# Reshaping a minibinder against an LprI-like protein

The target is the lysozyme inhibitor LprI-like N-terminal domain-containing protein from Burkholderiales.

Target sequence: MSAASSAHALDCANAVSTVDMNDCAAQEQQQVEKQLNEVYRRVLAATPAKVGGAKPAKPKDSLVAAQRLWVKFREADCKAVLDLWSEGSIRNLQYLGCMRDHAQLRIKQLEAFKTQP

Starting minibinder, 63 residues: DDDADEKMFRKLLRALRRQGVSDEEILDLIRRFRRLKGSDGDIDIDELMAFLVLHVRRARAQQ

Nothing here comes from a binding experiment; structures and outcomes alike are predictions.

## Candidate 1: K11H, L12D, F33V, F51W

In the starting binder, Lys11 and Leu12 on helix 1 lie against target Trp85, with Leu12 also reaching Ile90. Binder Phe33 and Phe51 share target Val16, and Phe51 also meets Met21. With all four swapped, predicted affinity is far lower, and no reliable binding pose emerges. Putting aspartate against two hydrophobic side chains is a plausible culprit, though no single swap is isolated.

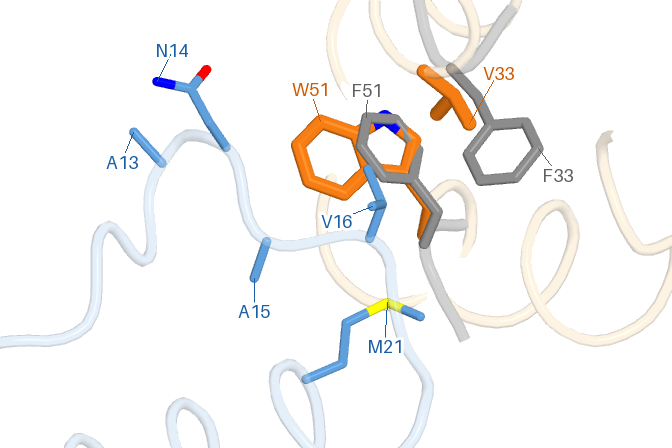
F51W and F33V are shown near target Val16 and Met21, with old side chains gray, new ones orange and target residues blue. Throughout, dashed lines are the polar contacts of just the one model drawn; a bond that most other predictions lack is treated as absent in the text.

## Candidate 2: R32M, D46L, F51M, R57K

Binder Arg32 hydrogen-bonds to the target's Ala13 backbone, Asp46 to its Ser89, and Arg57 to its Gln94 while pairing with its Asp101. Phe51 covers target Val16 and Met21. This candidate underperforms heavily in silico and cannot be placed with confidence. Several polar contacts and an aromatic one are disturbed at once, so the cause stays open.

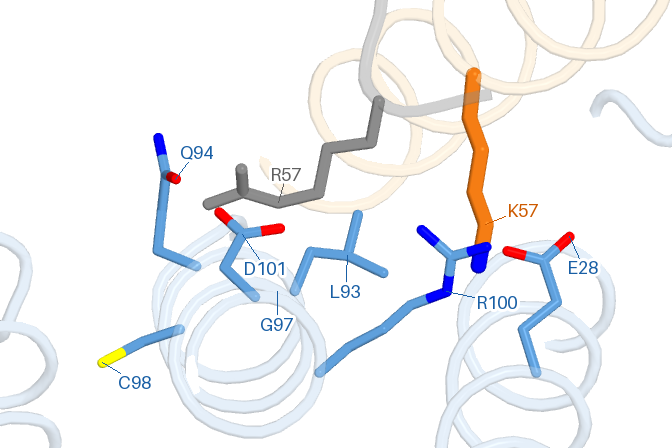
R57K is overlaid on the earlier pose beside target Gln94, Gly97 and Asp101.

## Candidate 3: K11S, F51V

Both swaps shorten a binder side chain. Lys11 runs along target Trp85 and bonds to the Leu84 backbone, while Phe51 spans target Val16 and Met21. The pair is computed to be strongly unfavorable, leaving no dependable pose. Serine and valine probably lack the reach to maintain these two separate patches.

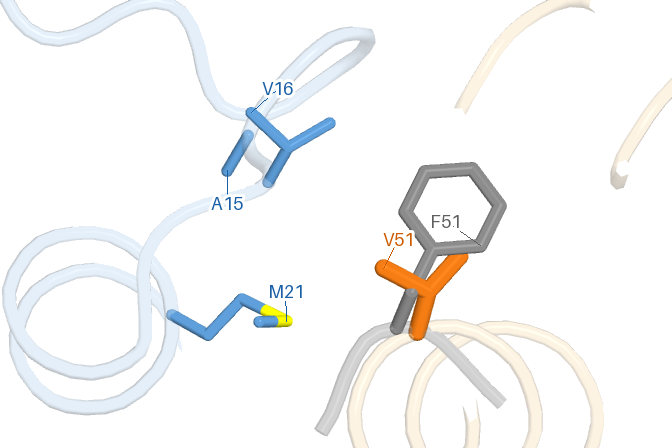
F51V appears next to target Ala15, Val16 and Met21.

## Candidate 4: L36S, K37F

On binder helix 2, Leu36 rests against target Asn14 and Val16, and Lys37 also leans on that valine. Swapping them sends predicted affinity much lower. Ser36 and Phe37 only graze target Val16, binder Phe51 leaves it, and Arg32 loses its bond to target Ala13. Although binder Glu47 picks up the valine, the hold on this target loop appears to loosen.

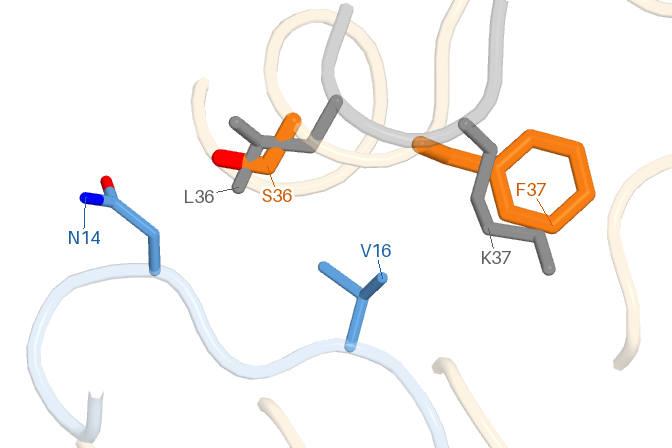
L36S and K37F are drawn with target Asn14 and Val16.

## Candidate 5: K11L, A50V

Binder Lys11 contacts target Leu84 and Trp85, while Ala50 on helix 3 touches only target Met21. The candidate underperforms the incumbent in silico. Leu11 keeps the tryptophan contact but cannot make the side-chain hydrogen bond. Val50 adds target Thr18, Ser89, Ile90 and Leu93, yet binder Val53 slips off target Gln94. The missing bond, crowding at position 50, or both may outweigh the added contacts.

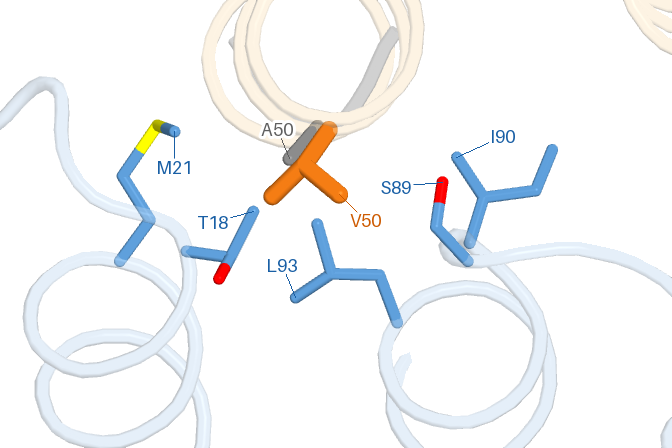
A50V sits among target Thr18, Met21, Ser89, Ile90 and Leu93.

## Candidate 6: M8E, A15S, D46A, V53L

Binder Met8 lies over target Trp85, Glu87 and Gly88, and binder Ala15 meets the same tryptophan. Asp46 bonds to target Ser89, and Val53 nestles against target Ile90, Leu93 and Gln94. Predicted affinity is higher, and all four swaps pass into the new incumbent.

Glu8 retains target Trp85 and Gly88 and adds a hydrogen bond to the Ser89 backbone. Leu53 keeps the valine's partners, while Ser15 and Ala46 make little contact. Carboxylates suit the exposed backbone NH groups of loops, so Glu8 may contribute, as may the bulkier leucine.

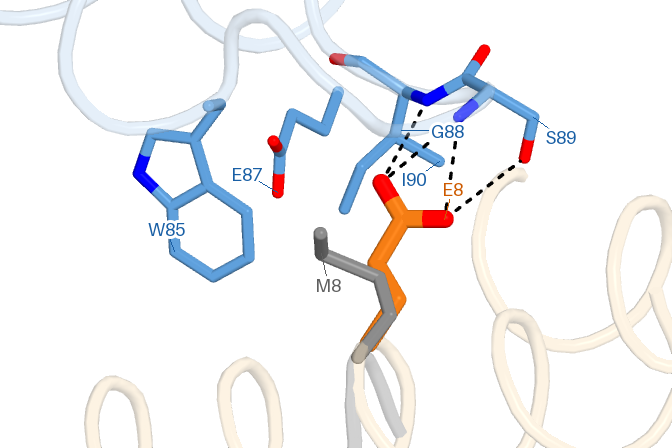
M8E faces target Trp85, Gly88, Ser89 and Ile90.

## Candidate 7: K11Y, R32V

Each of these basic binder residues donates a hydrogen bond to the target backbone, Lys11 at Leu84 and Arg32 at Ala13. Replacing both is computed to be highly unfavorable, and the binder's placement becomes uncertain. Valine has no side-chain donor and tyrosine holds its donor on a rigid ring, so both tethers may be lost.

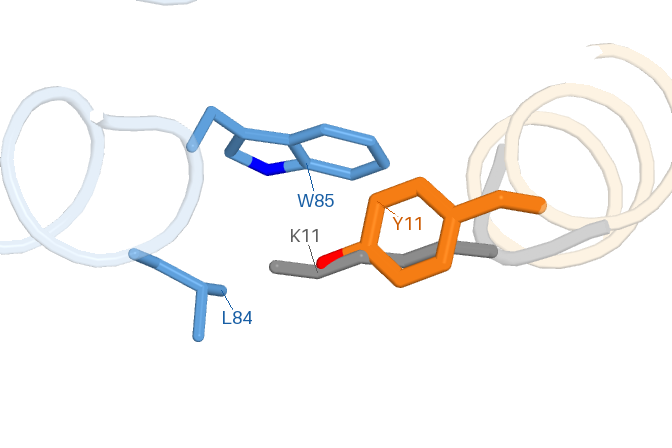
K11Y is superimposed on the earlier pose near target Leu84 and Trp85.

## Candidate 8: A50L, L54I

Binder Ala50 and Leu54 sit a turn apart over target Met21, with Leu54 also against target Ala25. In silico, the candidate underperforms by a wide margin. Leu50 spreads to target Thr18, Ile90 and Leu93, and Ile54 trades target Ala25 for Leu93. Binder Leu53 loses target Ile90, which binder Met49 now meets. As with Val50, a larger residue here accompanies a lost contact at position 53, suggesting that bulk displaces helix 3.

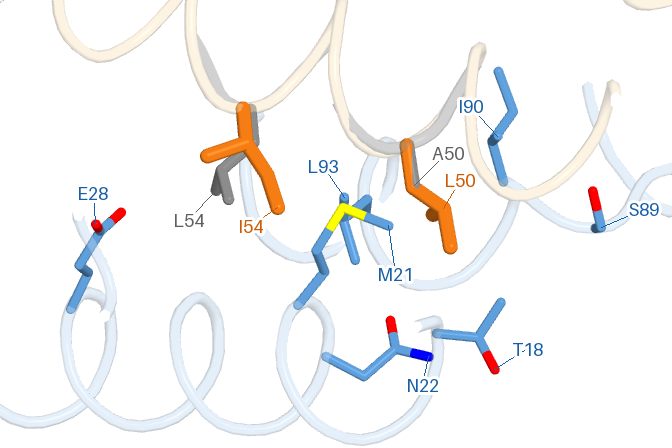
A50L and L54I are shown with target Thr18, Met21, Ile90 and Leu93.

## Candidate 9: R57I, R58E

Binder Arg57 forms a salt bridge with target Asp101 and hydrogen bonds with Leu93, Gln94 and Arg100. Its neighbor Arg58 pairs with target Glu28 and bonds to the Cys12 backbone. Without the two arginines, predicted affinity is far lower and no trustworthy pose remains. Glu58 would probably repel target Glu28, and isoleucine offers no polar side-chain contacts.

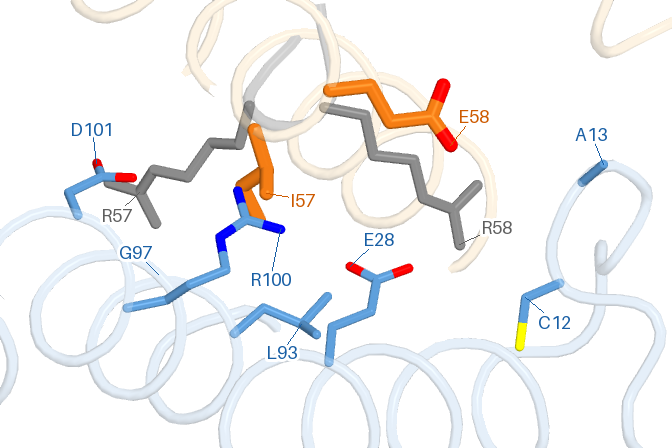
R57I and R58E are laid onto the earlier pose by target Cys12, Glu28 and Asp101.

## Candidate 10: E47W, L53M, H55F, R58K

Along binder helix 3, Glu47 touches target Thr18, and Leu53 covers target Ile90, Leu93 and Gln94. His55 brushes target Cys12 and Ala13, while Arg58 holds target Cys12 and Glu28. The set is computed to be very unfavorable. With no credible pose, contacts cannot explain why, although lysine would struggle to reproduce arginine's hydrogen-bonding geometry.

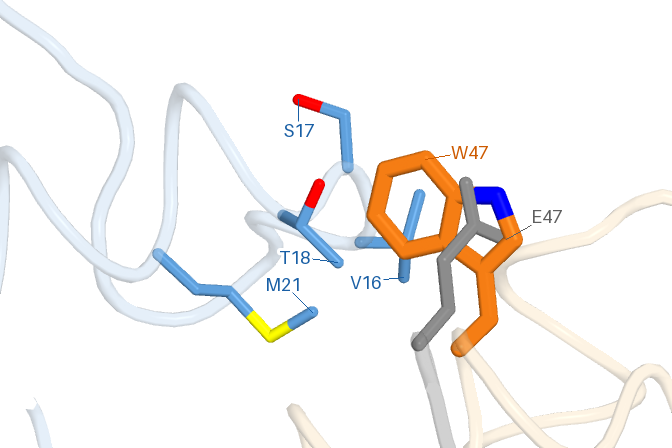
E47W is placed on the earlier pose near target Val16, Ser17, Thr18 and Met21.

## Candidate 11: E8M, A46D, E47K, L53V

Three swaps restore starting residues, and the fourth reverses the charge of Glu47, which touches target Thr18. In the incumbent, Glu8 bonds to the target's Ser89 backbone, Ala46 hardly engages, and Leu53 lies on target Ile90, Leu93 and Gln94. Predicted affinity comes out lower.

Met8, Asp46 and Val53 resume their original contacts, Lys47 meets target Met21, and binder Arg58 loses its bond to target Cys12. This fits a benefit from Glu8, Ala46 or Leu53, though E47K clouds the comparison.

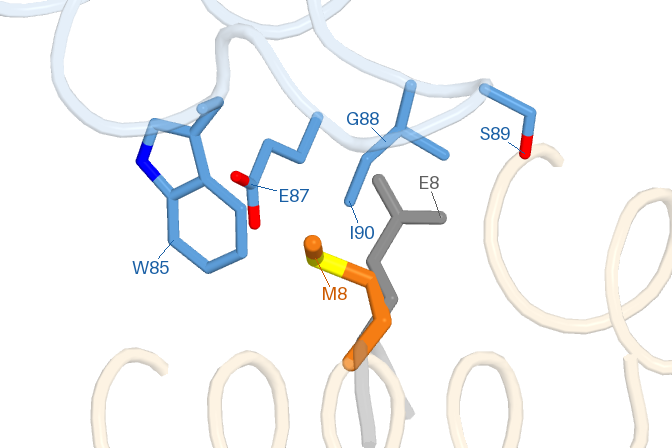
E8M is seen against target Trp85, Glu87, Gly88 and Ser89.

## Candidate 12: E8I, M49R, A50L, L54F

Binder Glu8 bonds to target Ser89, which Met49 only skims. Ala50 and Leu54 share target Met21. The candidate markedly underperforms in silico. Arg49 reaches target Ile90, Leu50 again spreads widely, and Phe54 adds target Ala15, Cys24 and Leu93. However, Ile8 nearly disengages, and binder Lys11 and Leu12 lose their packing against target Leu84 and Ile90, respectively. The extra contact along helix 3 apparently cannot make up for a loosened helix 1.

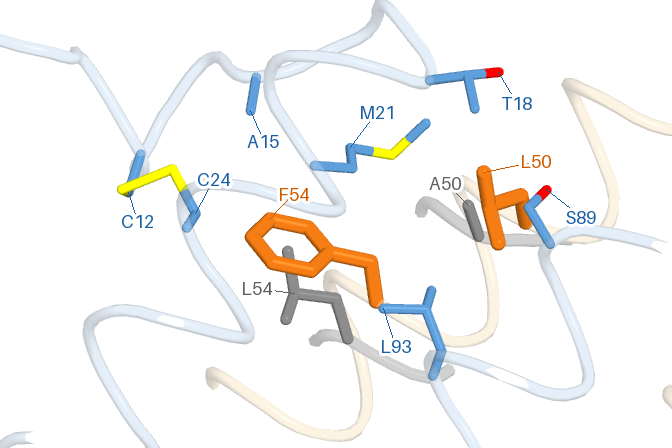
L54F and A50L are drawn among target Ala15, Thr18, Met21, Cys24 and Leu93.

## Candidate 13: L53G, R58M

Binder Leu53 fills the space by target Ile90, Leu93 and Gln94, and Arg58 links target Cys12 and Glu28. Computed together, these swaps are strongly unfavorable. Gly53 makes no lasting contact, and Met58 merely brushes target Cys12 and Arg100. Losing both hydrophobic packing and a salt bridge is the likely cost, and glycine may also destabilize the helix.

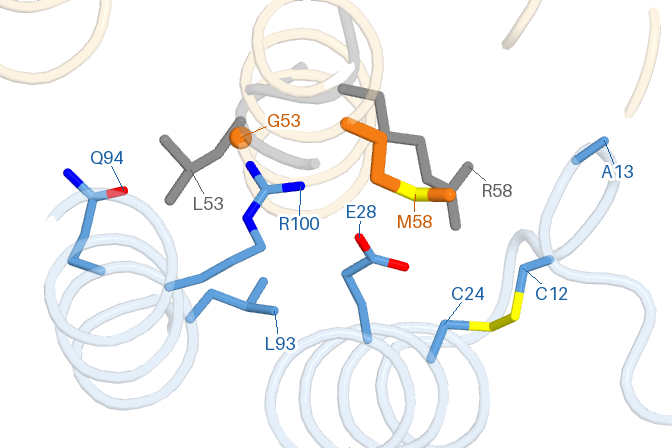
R58M and L53G appear with target Cys12, Glu28, Leu93 and Gln94.

## Candidate 14: E8Y, F33I, E47L, Q63K

Binder Glu8 holds the target's Ser89 backbone, Phe33 touches its Val16, Glu47 meets its Thr18, and terminal Gln63 scarcely reaches its Lys108. The result is a much lower predicted affinity.

Tyr8 bonds to the target's Glu87 backbone instead, Leu47 settles on target Ser17 and Met21, and Ile33 and Lys63 contribute little or no contact. Binder Ala50 leaves target Met21, Phe51 leaves target Val16, and Arg57 loses its salt bridge. Such scattered losses suggest that the whole binder sits differently.

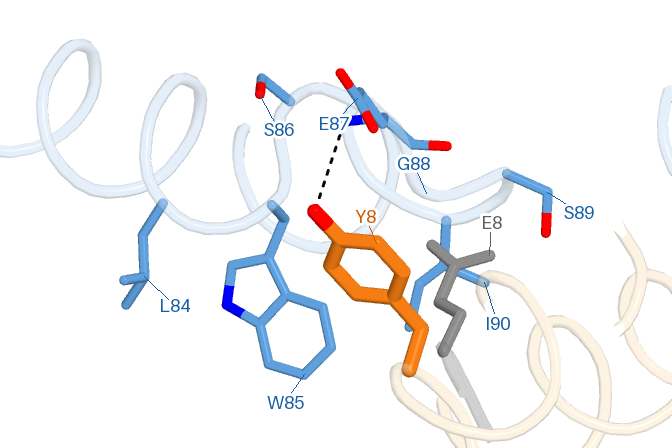
E8Y lies alongside target Trp85, Glu87, Gly88 and Ser89.

## Candidate 15: K11R, R57Q

Binder Lys11 rests on target Leu84 and Trp85 and bonds to the leucine's backbone. Arg57 engages target Leu93, Gln94, Gly97, Arg100 and Asp101. This pair outperforms the incumbent in silico, and both swaps are carried forward.

Arg11 keeps the lysine's contacts. Gln57 retains target Gly97 and the bonds to Leu93 and Arg100, but gives up Gln94 and the Asp101 salt bridge, so that bridge appears dispensable. Neither residue gains a partner, leaving the improvement poorly explained, though arginine's flat guanidinium may suit the tryptophan ring.

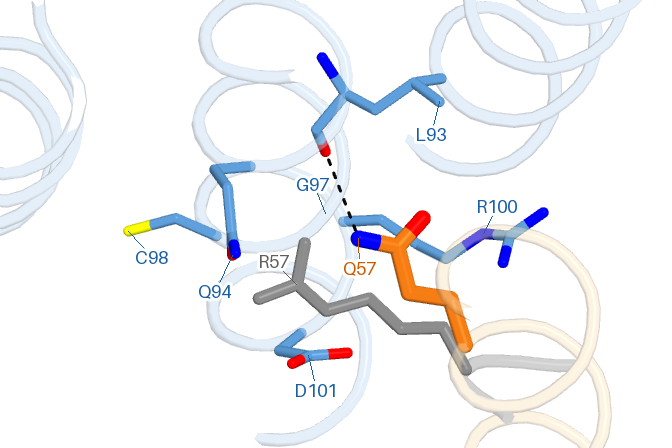
R57Q is shown beside target Leu93, Gln94, Gly97, Arg100 and Asp101.

## Candidate 16: E8D, L12H, Q57M, A61S

In this incumbent, Glu8 bonds to target Ser89 and Ile90, and Leu12 touches that isoleucine. Gln57 bonds to the target's Leu93 backbone, and Ala61 abuts its Arg100. The combination is computed to be decidedly unfavorable, with a large loss.

New hydrogen bonds join Asp8 to target Ser86, His12 to target Gln94, and Ser61 to target Glu28 and Arg100, while Met57 makes only packing contacts. They seem not to repay the bonds to the target backbone lost at binder positions 8, 57 and 58. Aspartate may simply be too short to stand in for Glu8.

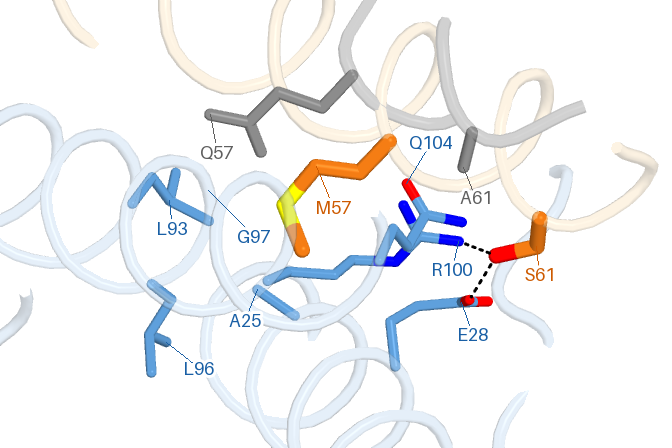
Q57M and A61S are pictured with target Ala25, Glu28, Gly97 and Arg100.

## Candidate 17: M49S, L54F

Binder Met49 lies at the fringe of target Ser89 and Ile90, while Leu54 contacts target Met21 and Ala25. Predicted affinity is essentially unchanged, and the incumbent stays. Ser49 remains peripheral. Phe54 adds target Cys12, Cys24 and Leu93, and binder His55 bonds to the target's Ala15 backbone, but binder Ala50, Gln57 and Arg58 each give up an interaction. The ring seems to be accommodated, with gains and losses cancelling.

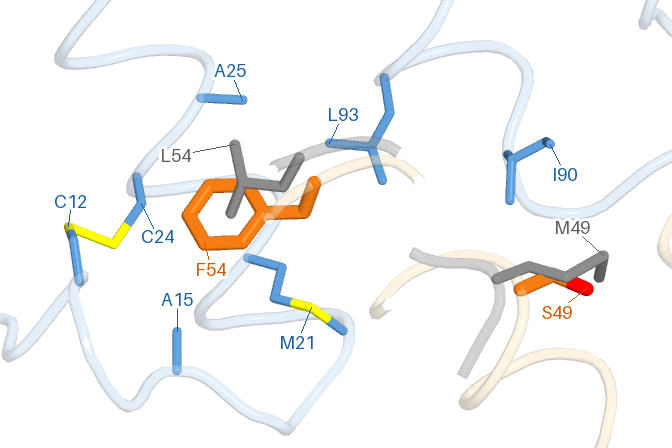
L54F and M49S are displayed near target Cys12, Met21, Cys24, Ile90 and Leu93.

## Candidate 18: E8Q, K37V, M49E, L54Y

Binder Glu8 bonds to target Ser89 and Ile90, both of which Met49 lightly touches. Lys37 leans on target Val16, and Leu54 on target Met21 and Ala25. The candidate underperforms severely in silico.

Gln8 stays against target Trp85 and Gly88 but makes none of the glutamate's hydrogen bonds. Val37 keeps target Val16, though binder Phe33 loses it. Glu49 stays marginal, and Tyr54 has the same partners as Phe54 in candidate 17. Since that ring is tolerated, suspicion falls on E8Q, without clearing the other swaps.

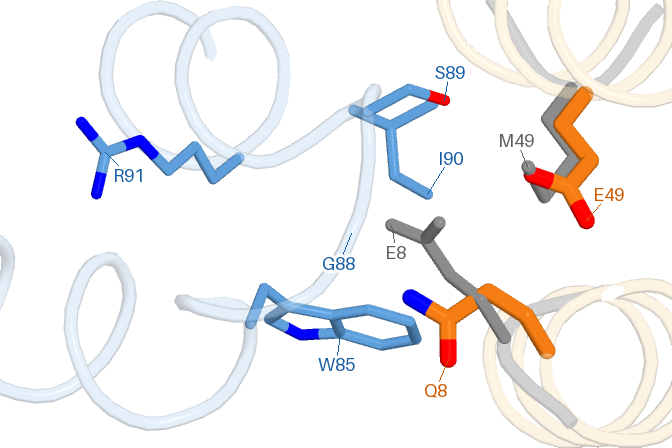
E8Q and M49E are set against target Trp85, Gly88, Ser89 and Ile90.

## The resulting design

The best design is candidate 15, which carries M8E, K11R, A15S, D46A, V53L and R57Q. Its predicted affinity is far higher than that of the starting binder, and its interface is modelled with confidence.

Final sequence: DDDADEKEFRRLLRSLRRQGVSDEEILDLIRRFRRLKGSDGDIDIAELMAFLLLHVQRARAQQ

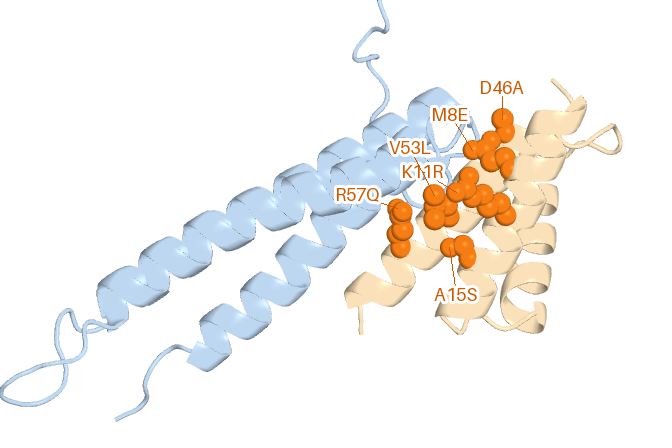
The whole complex is shown with the target pale blue, the binder pale orange and the side chains that differ from the start as orange spheres.

## What this target wants from a binder

Every candidate combines swaps, so preferences at single positions are inferences. On binder helix 1, the predictions favor glutamate at 8, whose carboxylate can reach the backbone of target Ser89 and Ile90. They also favor a long basic residue at 11, to lie on target Trp85 and bond to Leu84, and leucine at 12 against target Ile90. Around target Val16, the best design keeps binder Phe33, Leu36, Lys37 and Phe51, with Arg32 bonded to the nearby target backbone.

On helix 3, the predictions favor a small alanine at 50, leucine at 53 against target Ile90 and Leu93, and leucine or possibly phenylalanine at 54 over target Met21. Position 57 suits a donor to the target's Leu93 backbone and need not be charged, whereas 58 suits arginine opposite target Glu28.

The predictions argue against adding bulk at 50, replacing Glu8 even with aspartate or glutamine, thinning the cluster around target Val16, or removing Arg58. Extra packing is no assurance of higher predicted affinity, particularly when hydrogen bonds to the target backbone are lost along the way.